# Mutations in a minibinder against a *Lacticaseibacillus sharpeae* peptidase domain

The target is the peptidase S24/S26A/S26B/S26C domain-containing protein of *Lacticaseibacillus sharpeae*.

Target sequence: MGKYAGDDDLFITNINGESMNRVIPNHSLVIIKHVDSFQDLYDGEIVIFSEDDESYSVKRFYNDKHMQIINFAPDSSDSSYHPINFRYEDMSDVKIIGRVVSALIEF

Starting binder: QSARRVVVLDLFPAPRTEAERAERRRTRRRKERVARELARDNGSREVILFNDGGGSDPADRQRFRDLLAQ

This is the structural model for those sequences.
């Protein structure tokens, strides 16, 4: 069964930054499936999200259900990128675009 | 199986220099080619393009929000 199976929309964008460069090089194209709620995501998935509708970030998603904390972690060779944490109550200010299901790397 | 729609997003801040505009055009053309191929391979009926200069155009932001609500 193909990775894009189902009747969902597919979104295509490009990565602009180095926060995930161990997995997705800068300038790669990514294919995204939309997700409405962080409750539909699994730990380790790569997500695109925004805090202000003007800039978008790509990070690994982790959900600590005991502490009720969402952690968005970089996967980068650049140590200047840091995890971003949100309490569940603060997630209403975060717009999740979706999870990355594929990347196309251009040499 | 098929995707309902293939939606091309431009999530960069608005370009400020000619070099940035040129890079945005190249990247957009590549995204459009990939989107058309993906739509063909998945039997999608529709390819939708957003030219949202990094979210700076309120009309494009509203179109994107409306799309996600569908």

All structures and changes in binding described here are predictions, not measurements.

## L11I and D52I

Both mutations fall in binder loops. L11 rests against target T13 and Y56, while D52 has no lasting contact. If both are engineered into the binder, the target is predicted to find it a much tighter partner, and this variant becomes the template for further mutations.

I11 keeps only the Y56 contact, and I52 joins it on that residue. Replacing a carboxylate with a hydrophobic side chain beside an aromatic ring plausibly helps, although the two effects cannot be separated.

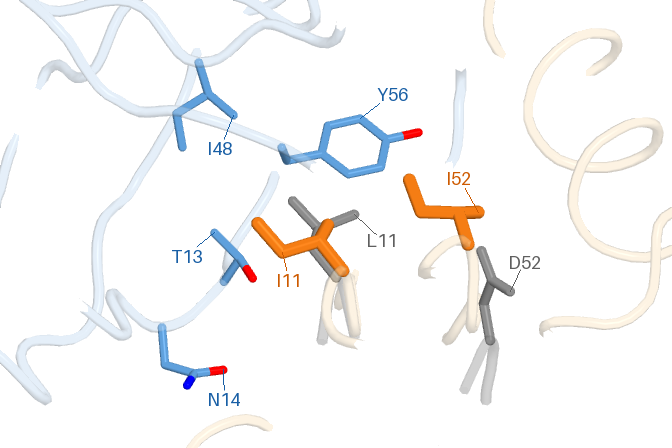
L11I and D52I near target T13, N14, I48 and Y56, with old side chains gray, new ones orange and target residues blue. Dashes in these pictures mark polar contacts in a single prediction; the discussion ignores those that don't recur across predictions.

## L9N and L38F

L9, on the binder's first strand, lies against target F11 and hydrogen-bonds through its backbone to I12 and T13. L38, on the first helix, touches target M1, Y4, I12 and I31. The variant is predicted to underperform the template badly and is set aside.

No reliable binding pose emerges. A polar asparagine probably suits F11 poorly, and phenylalanine may crowd the space that leucine fills.

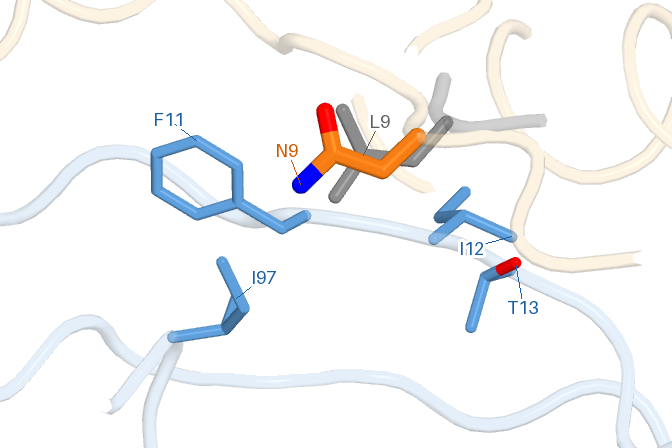
L9N with target F11, I12, T13 and I97, the variant overlaid on the template's pose.

## R5A, I52Y and L68P

Strand residue R5 forms a salt bridge with target D9 and backbone bonds to D9 and L10. I52 touches target Y56, and L68, on the second helix, meets target F11 and H34. Predicted binding after these mutations is far weaker, so the template stands.

The model cannot place this binder with confidence. Alanine cannot form the salt bridge and proline tends to break helices, so the larger tyrosine need not be responsible.

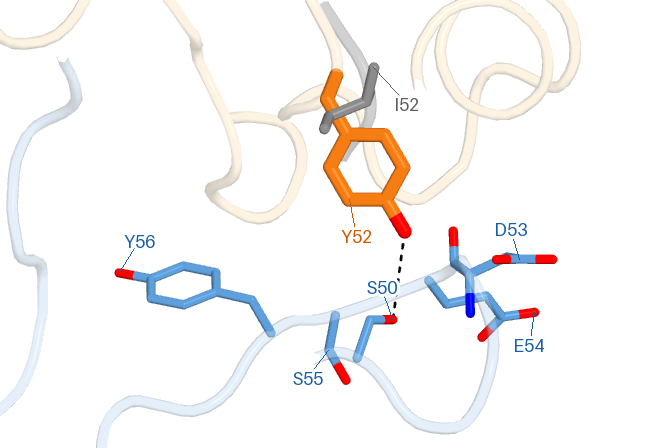
I52Y beside target S50, D53, E54, S55 and Y56.

## K31L, G54L and L67F

K31, on the first helix, contacts target T13, N14 and L29, with a hydrogen bond to N14. Loop residue G54 pairs its backbone with target E54, and L67, on the second helix, touches target F11. With these mutations, the target is expected to find the binder a tighter partner, and the variant becomes the template.

L31 gives up the hydrogen bond and lies against target I12, T13 and L29, a largely nonpolar patch that should suit leucine. L54 keeps its backbone bond and adds packing against target E54, whereas F67 only grazes target D9 and F11. The contacts point to the new leucines, but neither is tested alone.

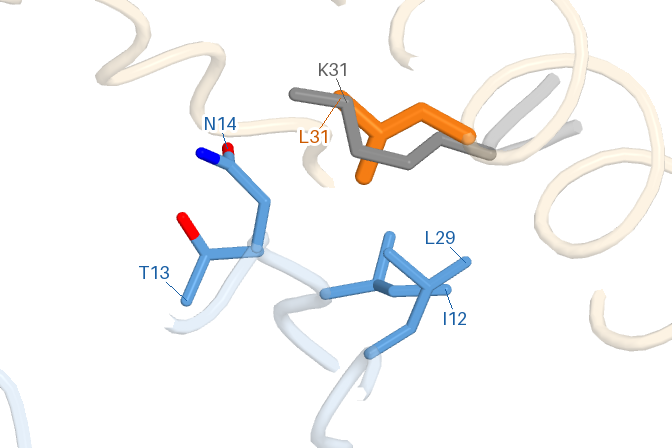
K31L among target I12, T13, N14 and L29.

## I11L, F12G and T27I

In the template, I11 touches target N14 and Y56 and makes a backbone bond to N14. Loop residue F12 skims that asparagine, and T27, on the first helix, rests against it. The variant is predicted to fall far short of the template and is not retained.

The binder shifts: L11 meets target I24, V101 and S102, G12 bonds to the V101 backbone, and I27 touches L10 and V101. The altered loop may hold the original position less well, but these contacts do not identify a cause.

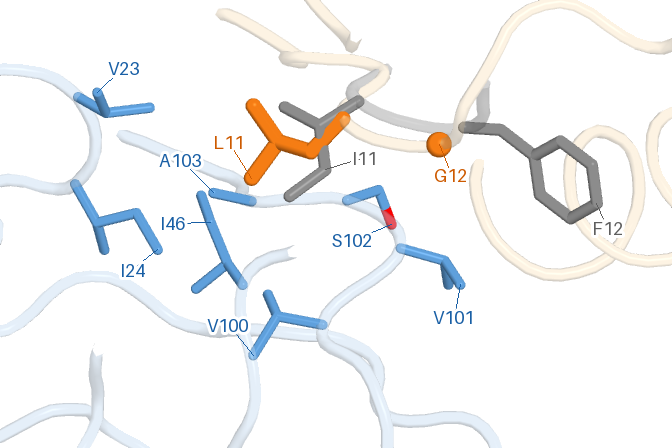
I11L and F12G with target V23, I24, I46 and V100 to A103, the template overlaid on the variant's pose.

## F12G, R25E and T27I

The same mutations at F12 and T27, both beside target N14, now accompany a charge reversal at R25, a helix residue with no persistent target contact. Computed binding is much weaker, and the template is unchanged.

The pose moves again, bringing G12 to target V101 and I27 to target L10, and binder R5 loses its backbone bond to target D9. E25 makes no steady contact, so any effect it has is probably indirect.

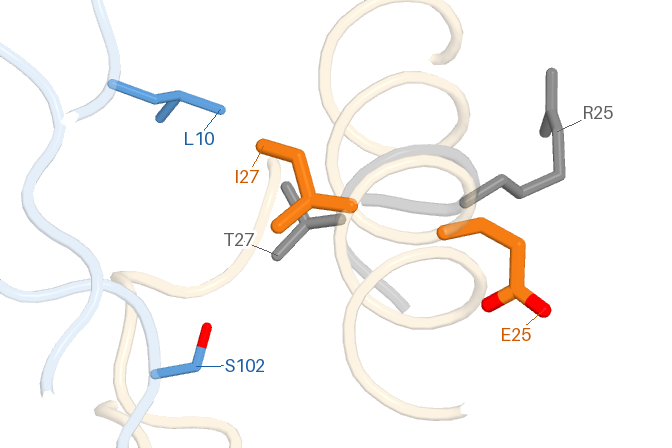
T27I and R25E with target L10 and S102, the template overlaid on the variant's pose.

## F12G, T27I and S44A

Here the pair beside target N14 is combined with a mutation at S44, a loop residue that does not engage the target. If these are built into the binder, the target is predicted to find it a tighter partner, and the variant takes over as template.

I27 stays against target N14, while G12 and A44 have no stable contacts. Elsewhere, binder R4 gains a salt bridge to target D8 and a bond to the G6 backbone, and binder L38 regains target Y4. The local contacts do not explain the gain. F12G and T27I are evidently tolerated in this setting, which casts suspicion on their earlier companions, I11L and R25E.

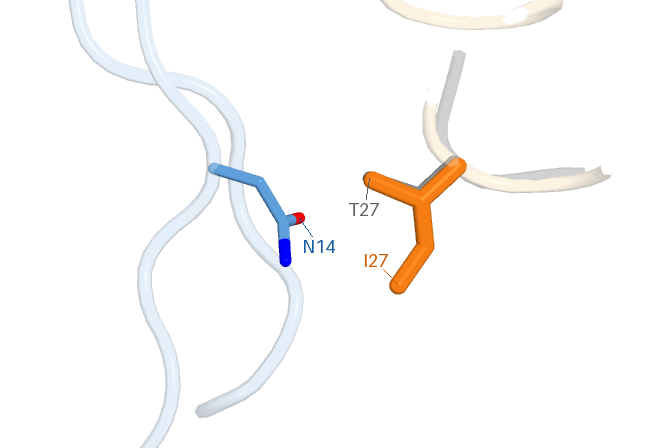
T27I beside target N14.

## V6T, R33D and G55F

Strand residue V6 brushes target L10 and I12, helix residue R33 forms a salt bridge with target E106, and loop residue G55 makes a backbone bond to target E54. The variant is expected to underperform the template by a wide margin and is dropped.

It has no dependable pose. Aspartate would turn attraction to E106 into repulsion, and phenylalanine may not adopt the loop shape that glycine allows.

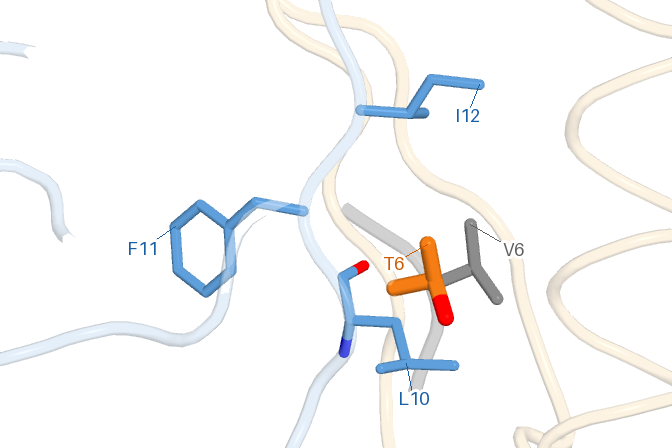
V6T with target L10, F11 and I12, the variant overlaid on the template's pose.

## I11L and N42F

I11 lies against target Y56. N42, on the first helix, hydrogen-bonds to the backbone of target G2 and Y4 and touches K3 and L10. Modelled binding after these mutations is weaker, so neither is kept.

L11 adds target T13. F42 rests on target Y4 and L10 but cannot supply the side-chain hydrogen bonds, and binder R4 also loses bonds to the target backbone. The target's N-terminal loop seems to prefer polar partners, though I11L may share the blame.

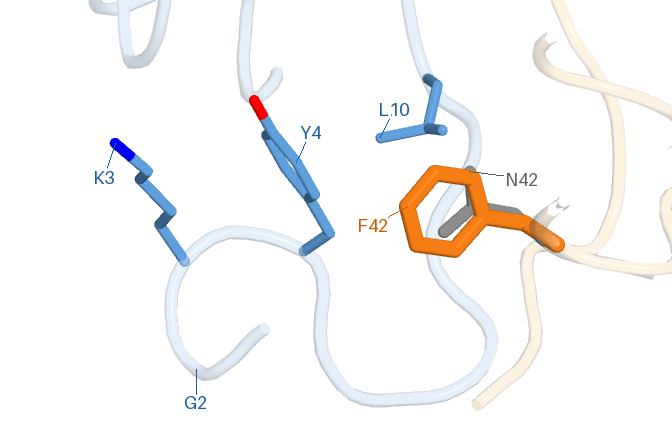
N42F near target G2, K3, Y4 and L10.

## V8F, V34L and G53K

Strand residue V8 and helix residue V34 both touch target I12, and V34 also reaches M1 and L29. Loop residue G53 lightly contacts target E54. With all three changed, the target is predicted to find the binder a far looser partner, and the template remains.

F8 only grazes target I12, L34 exchanges target M1 for L104, and K53 finds no steady partner. Binder L54 and G55 lose their backbone bonds to target E54, suggesting that replacing the glycine reshapes their loop. The larger residues around I12 may also fit poorly.

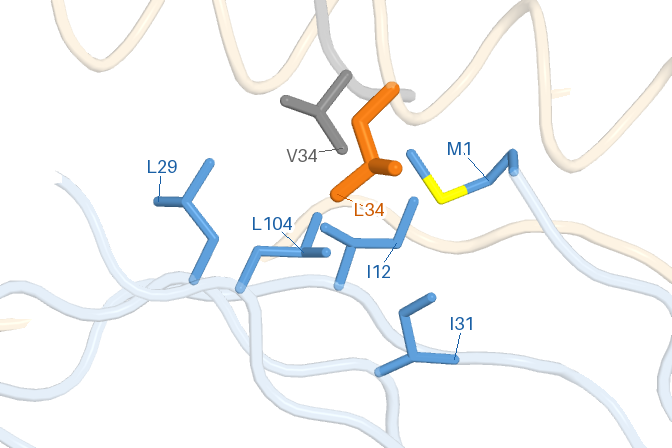
V34L among target M1, I12, L29, I31 and L104.

## N42S, I52D and G53S

N42 bonds to the backbone of target G2 and Y4, I52 sits against target Y56, and G53 skims target E54. This variant is predicted to perform far below the template and is discarded.

S42, probably too short for the same bonds, only brushes target M1, Y4 and L10. D52 hydrogen-bonds to target Y56 in place of packing, and S53 makes no lasting contact. The result fits a hydrophobic preference at position 52 without isolating it.

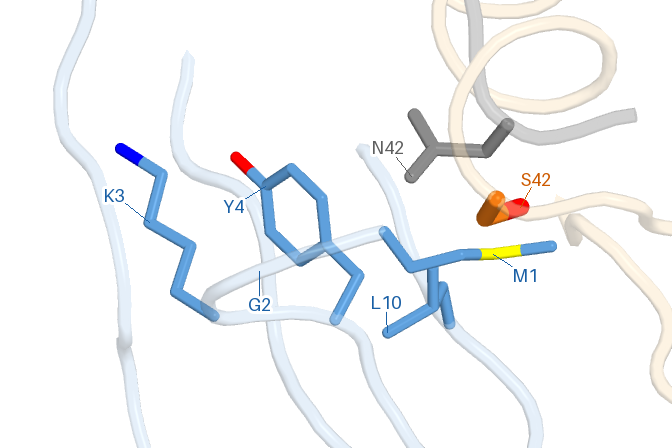
N42S near target M1 to Y4 and L10.

## I11L, L31F and D41T

I11 touches target Y56, and L31 covers target I12, T13 and L29. D41, on the first helix, contacts target M1 and bonds to its backbone. Predicted binding is much weaker, and these mutations are not carried forward.

F31 extends to target N14, and L11 adds T13 and a backbone bond to N14. However, T41 leaves M1, and binder R4 loses its bonds to target Y4, A5 and G6. A looser hold on the N-terminal loop may outweigh the added contacts.

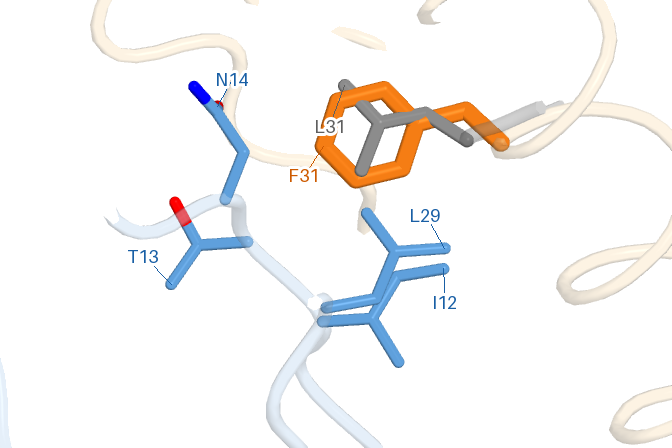
L31F among target I12, T13, N14 and L29.

## R4E and N42E

Loop residue R4 bonds to the backbone of target Y4, A5, G6 and D8 and forms a salt bridge with D8. N42 holds the same stretch at G2 and Y4. If both become glutamate, the target is expected to find the binder a looser partner, so the template is retained.

E42 still bonds to the target backbone, now at K3, Y4 and A5. E4 loses the arginine's bonds and sits near the like charge of target D9, making it the likelier cause.

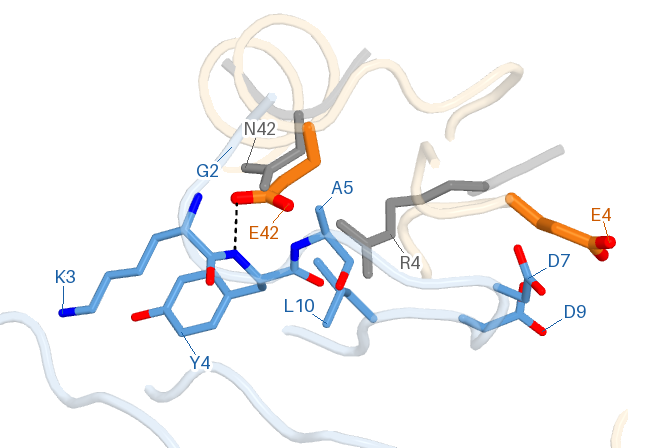
R4E and N42E with target G2 to A5, D7, D9 and L10.

## V7L, I27Y and D41H

Strand residue V7 pairs its backbone with target L10 and I12 and touches F11. I27 rests on target N14, and D41 holds target M1. The variant is predicted to underperform the template severely and is set aside.

The binder adopts another pose, with L7 at target I105, Y27 grazing V101 and H41 unengaged. Leucine favors strands less than valine does, which may weaken the original pairing, but the other mutations could also contribute.

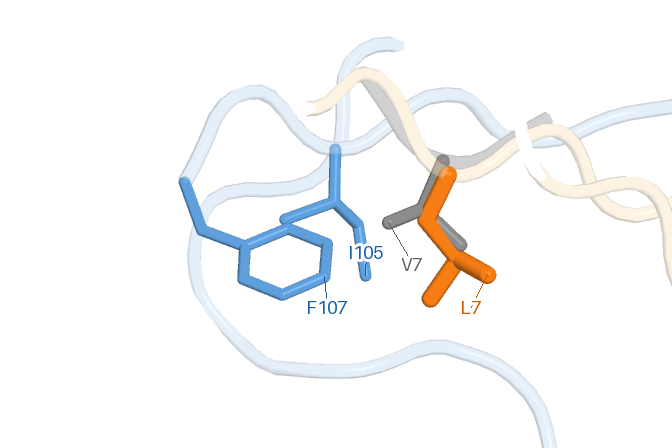
V7L with target I105 and F107, the template overlaid on the variant's pose.

## R30M, L31V and F67G

Helix residue R30 bonds to the backbone of target H27, touches L29 and forms a salt bridge with E106. L31 lies on target I12, T13 and L29, while F67 skims target D9 and F11. Computed binding after these mutations is far weaker, leaving the template in place.

No credible pose is found. Methionine lacks arginine's charge and hydrogen-bond donors, valine shortens the reach at position 31, and glycine may destabilize the second helix.

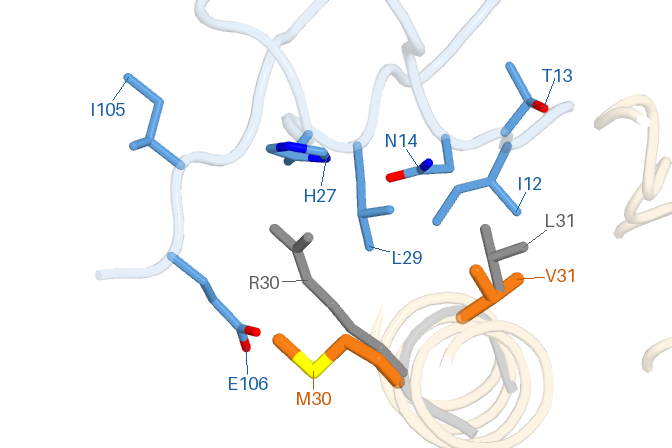
R30M and L31V with target I12 to N14, H27, L29, I105 and E106, the variant overlaid on the template's pose.

## L9I, I11Y and L38D

L9 touches target F11 and makes backbone bonds to I12 and T13, I11 meets target Y56, and L38 rests on target M1, Y4, L10 and I31. With these mutations, the target is predicted to find the binder a much looser partner, and they are rejected.

The binder relocates, placing I9 at target P25 and A103, Y11 around V23, I24 and V101, and D38 near the like charge of E106. Putting a carboxylate on the original hydrophobic patch would be costly and may drive the move.

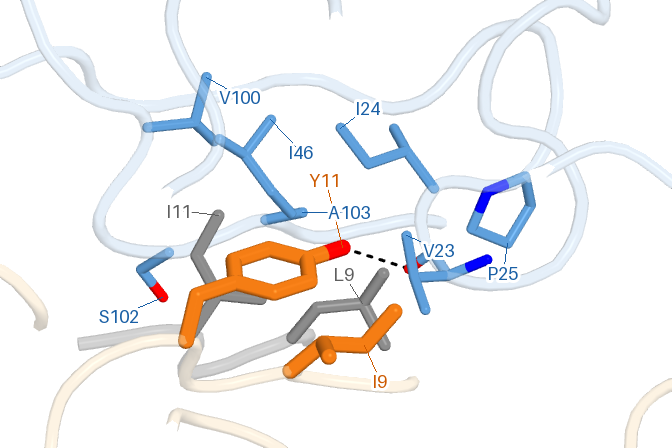
I11Y and L9I with target V23 to P25, I46, V100, S102 and A103, the template overlaid on the variant's pose.

## S2L and R4F

S2, in the binder's opening loop, only grazes target D7, while R4 bonds along the target's N-terminal loop and pairs with the charge of D8. The variant is predicted to underperform the template and is not adopted.

L2 remains marginal. F4 lies against target D8, D9 and L10 without hydrogen bonds or a salt bridge. As with R4E, the loss of arginine's polar interactions is the likely reason.

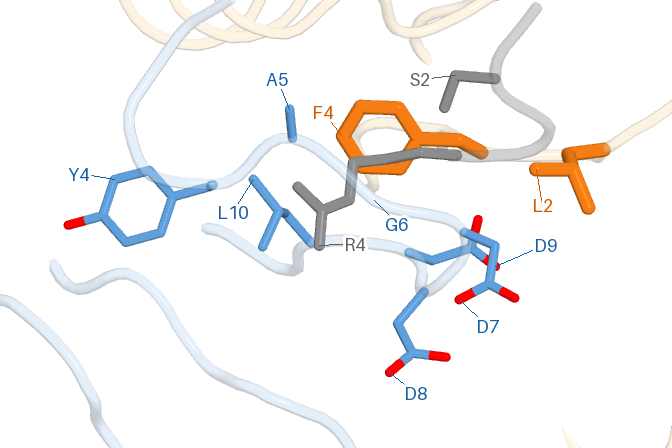
R4F and S2L with target Y4 to L10.

## The resulting design and the target's preferences

The best design carries L11I, F12G, T27I, K31L, S44A, D52I, G54L and L67F. It has a confidently modelled interface and is predicted to bind far better than the starting binder.

Final binder: QSARRVVVLDIGPAPRTEAERAERRRIRRRLERVARELARDNGAREVILFNIGLGSDPADRQRFRDFLAQ

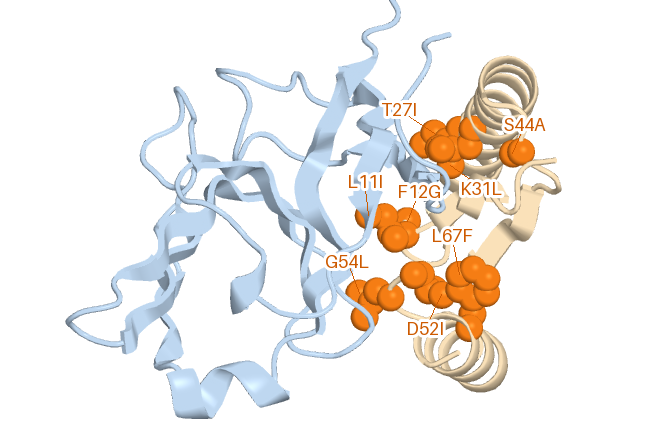
The final complex, with the target pale blue, the binder pale orange and side chains that differ from the start as orange spheres.

Because the mutations come in groups, preferences at single positions remain inferences. The predictions favor a binder strand, through R5, V7 and L9, paired with target D9 to T13. Around it they favor aliphatic side chains: binder V8, L31, V34 and L38 over the surface formed by target L10, I12, L29 and I31, and isoleucines at 11 and 52 against target Y56. Binder F64 and L68 help cover target F11.

At the edges, the predictions favor arginines facing acidic residues: binder R4 and R5 at target D8 and D9, R30 and R33 at E106, and R61 and R65 around D53. Binder D41 and N42 supply hydrogen bonds to the target's N-terminal backbone, and glycines at 53 and 55 appear to suit the loop beside target E54.

The changes to avoid, on these predictions, are replacing those polar anchors, placing acids beside the target's acids, putting polar or bulky aromatic residues into the aliphatic patch, and introducing proline or glycine into the second helix.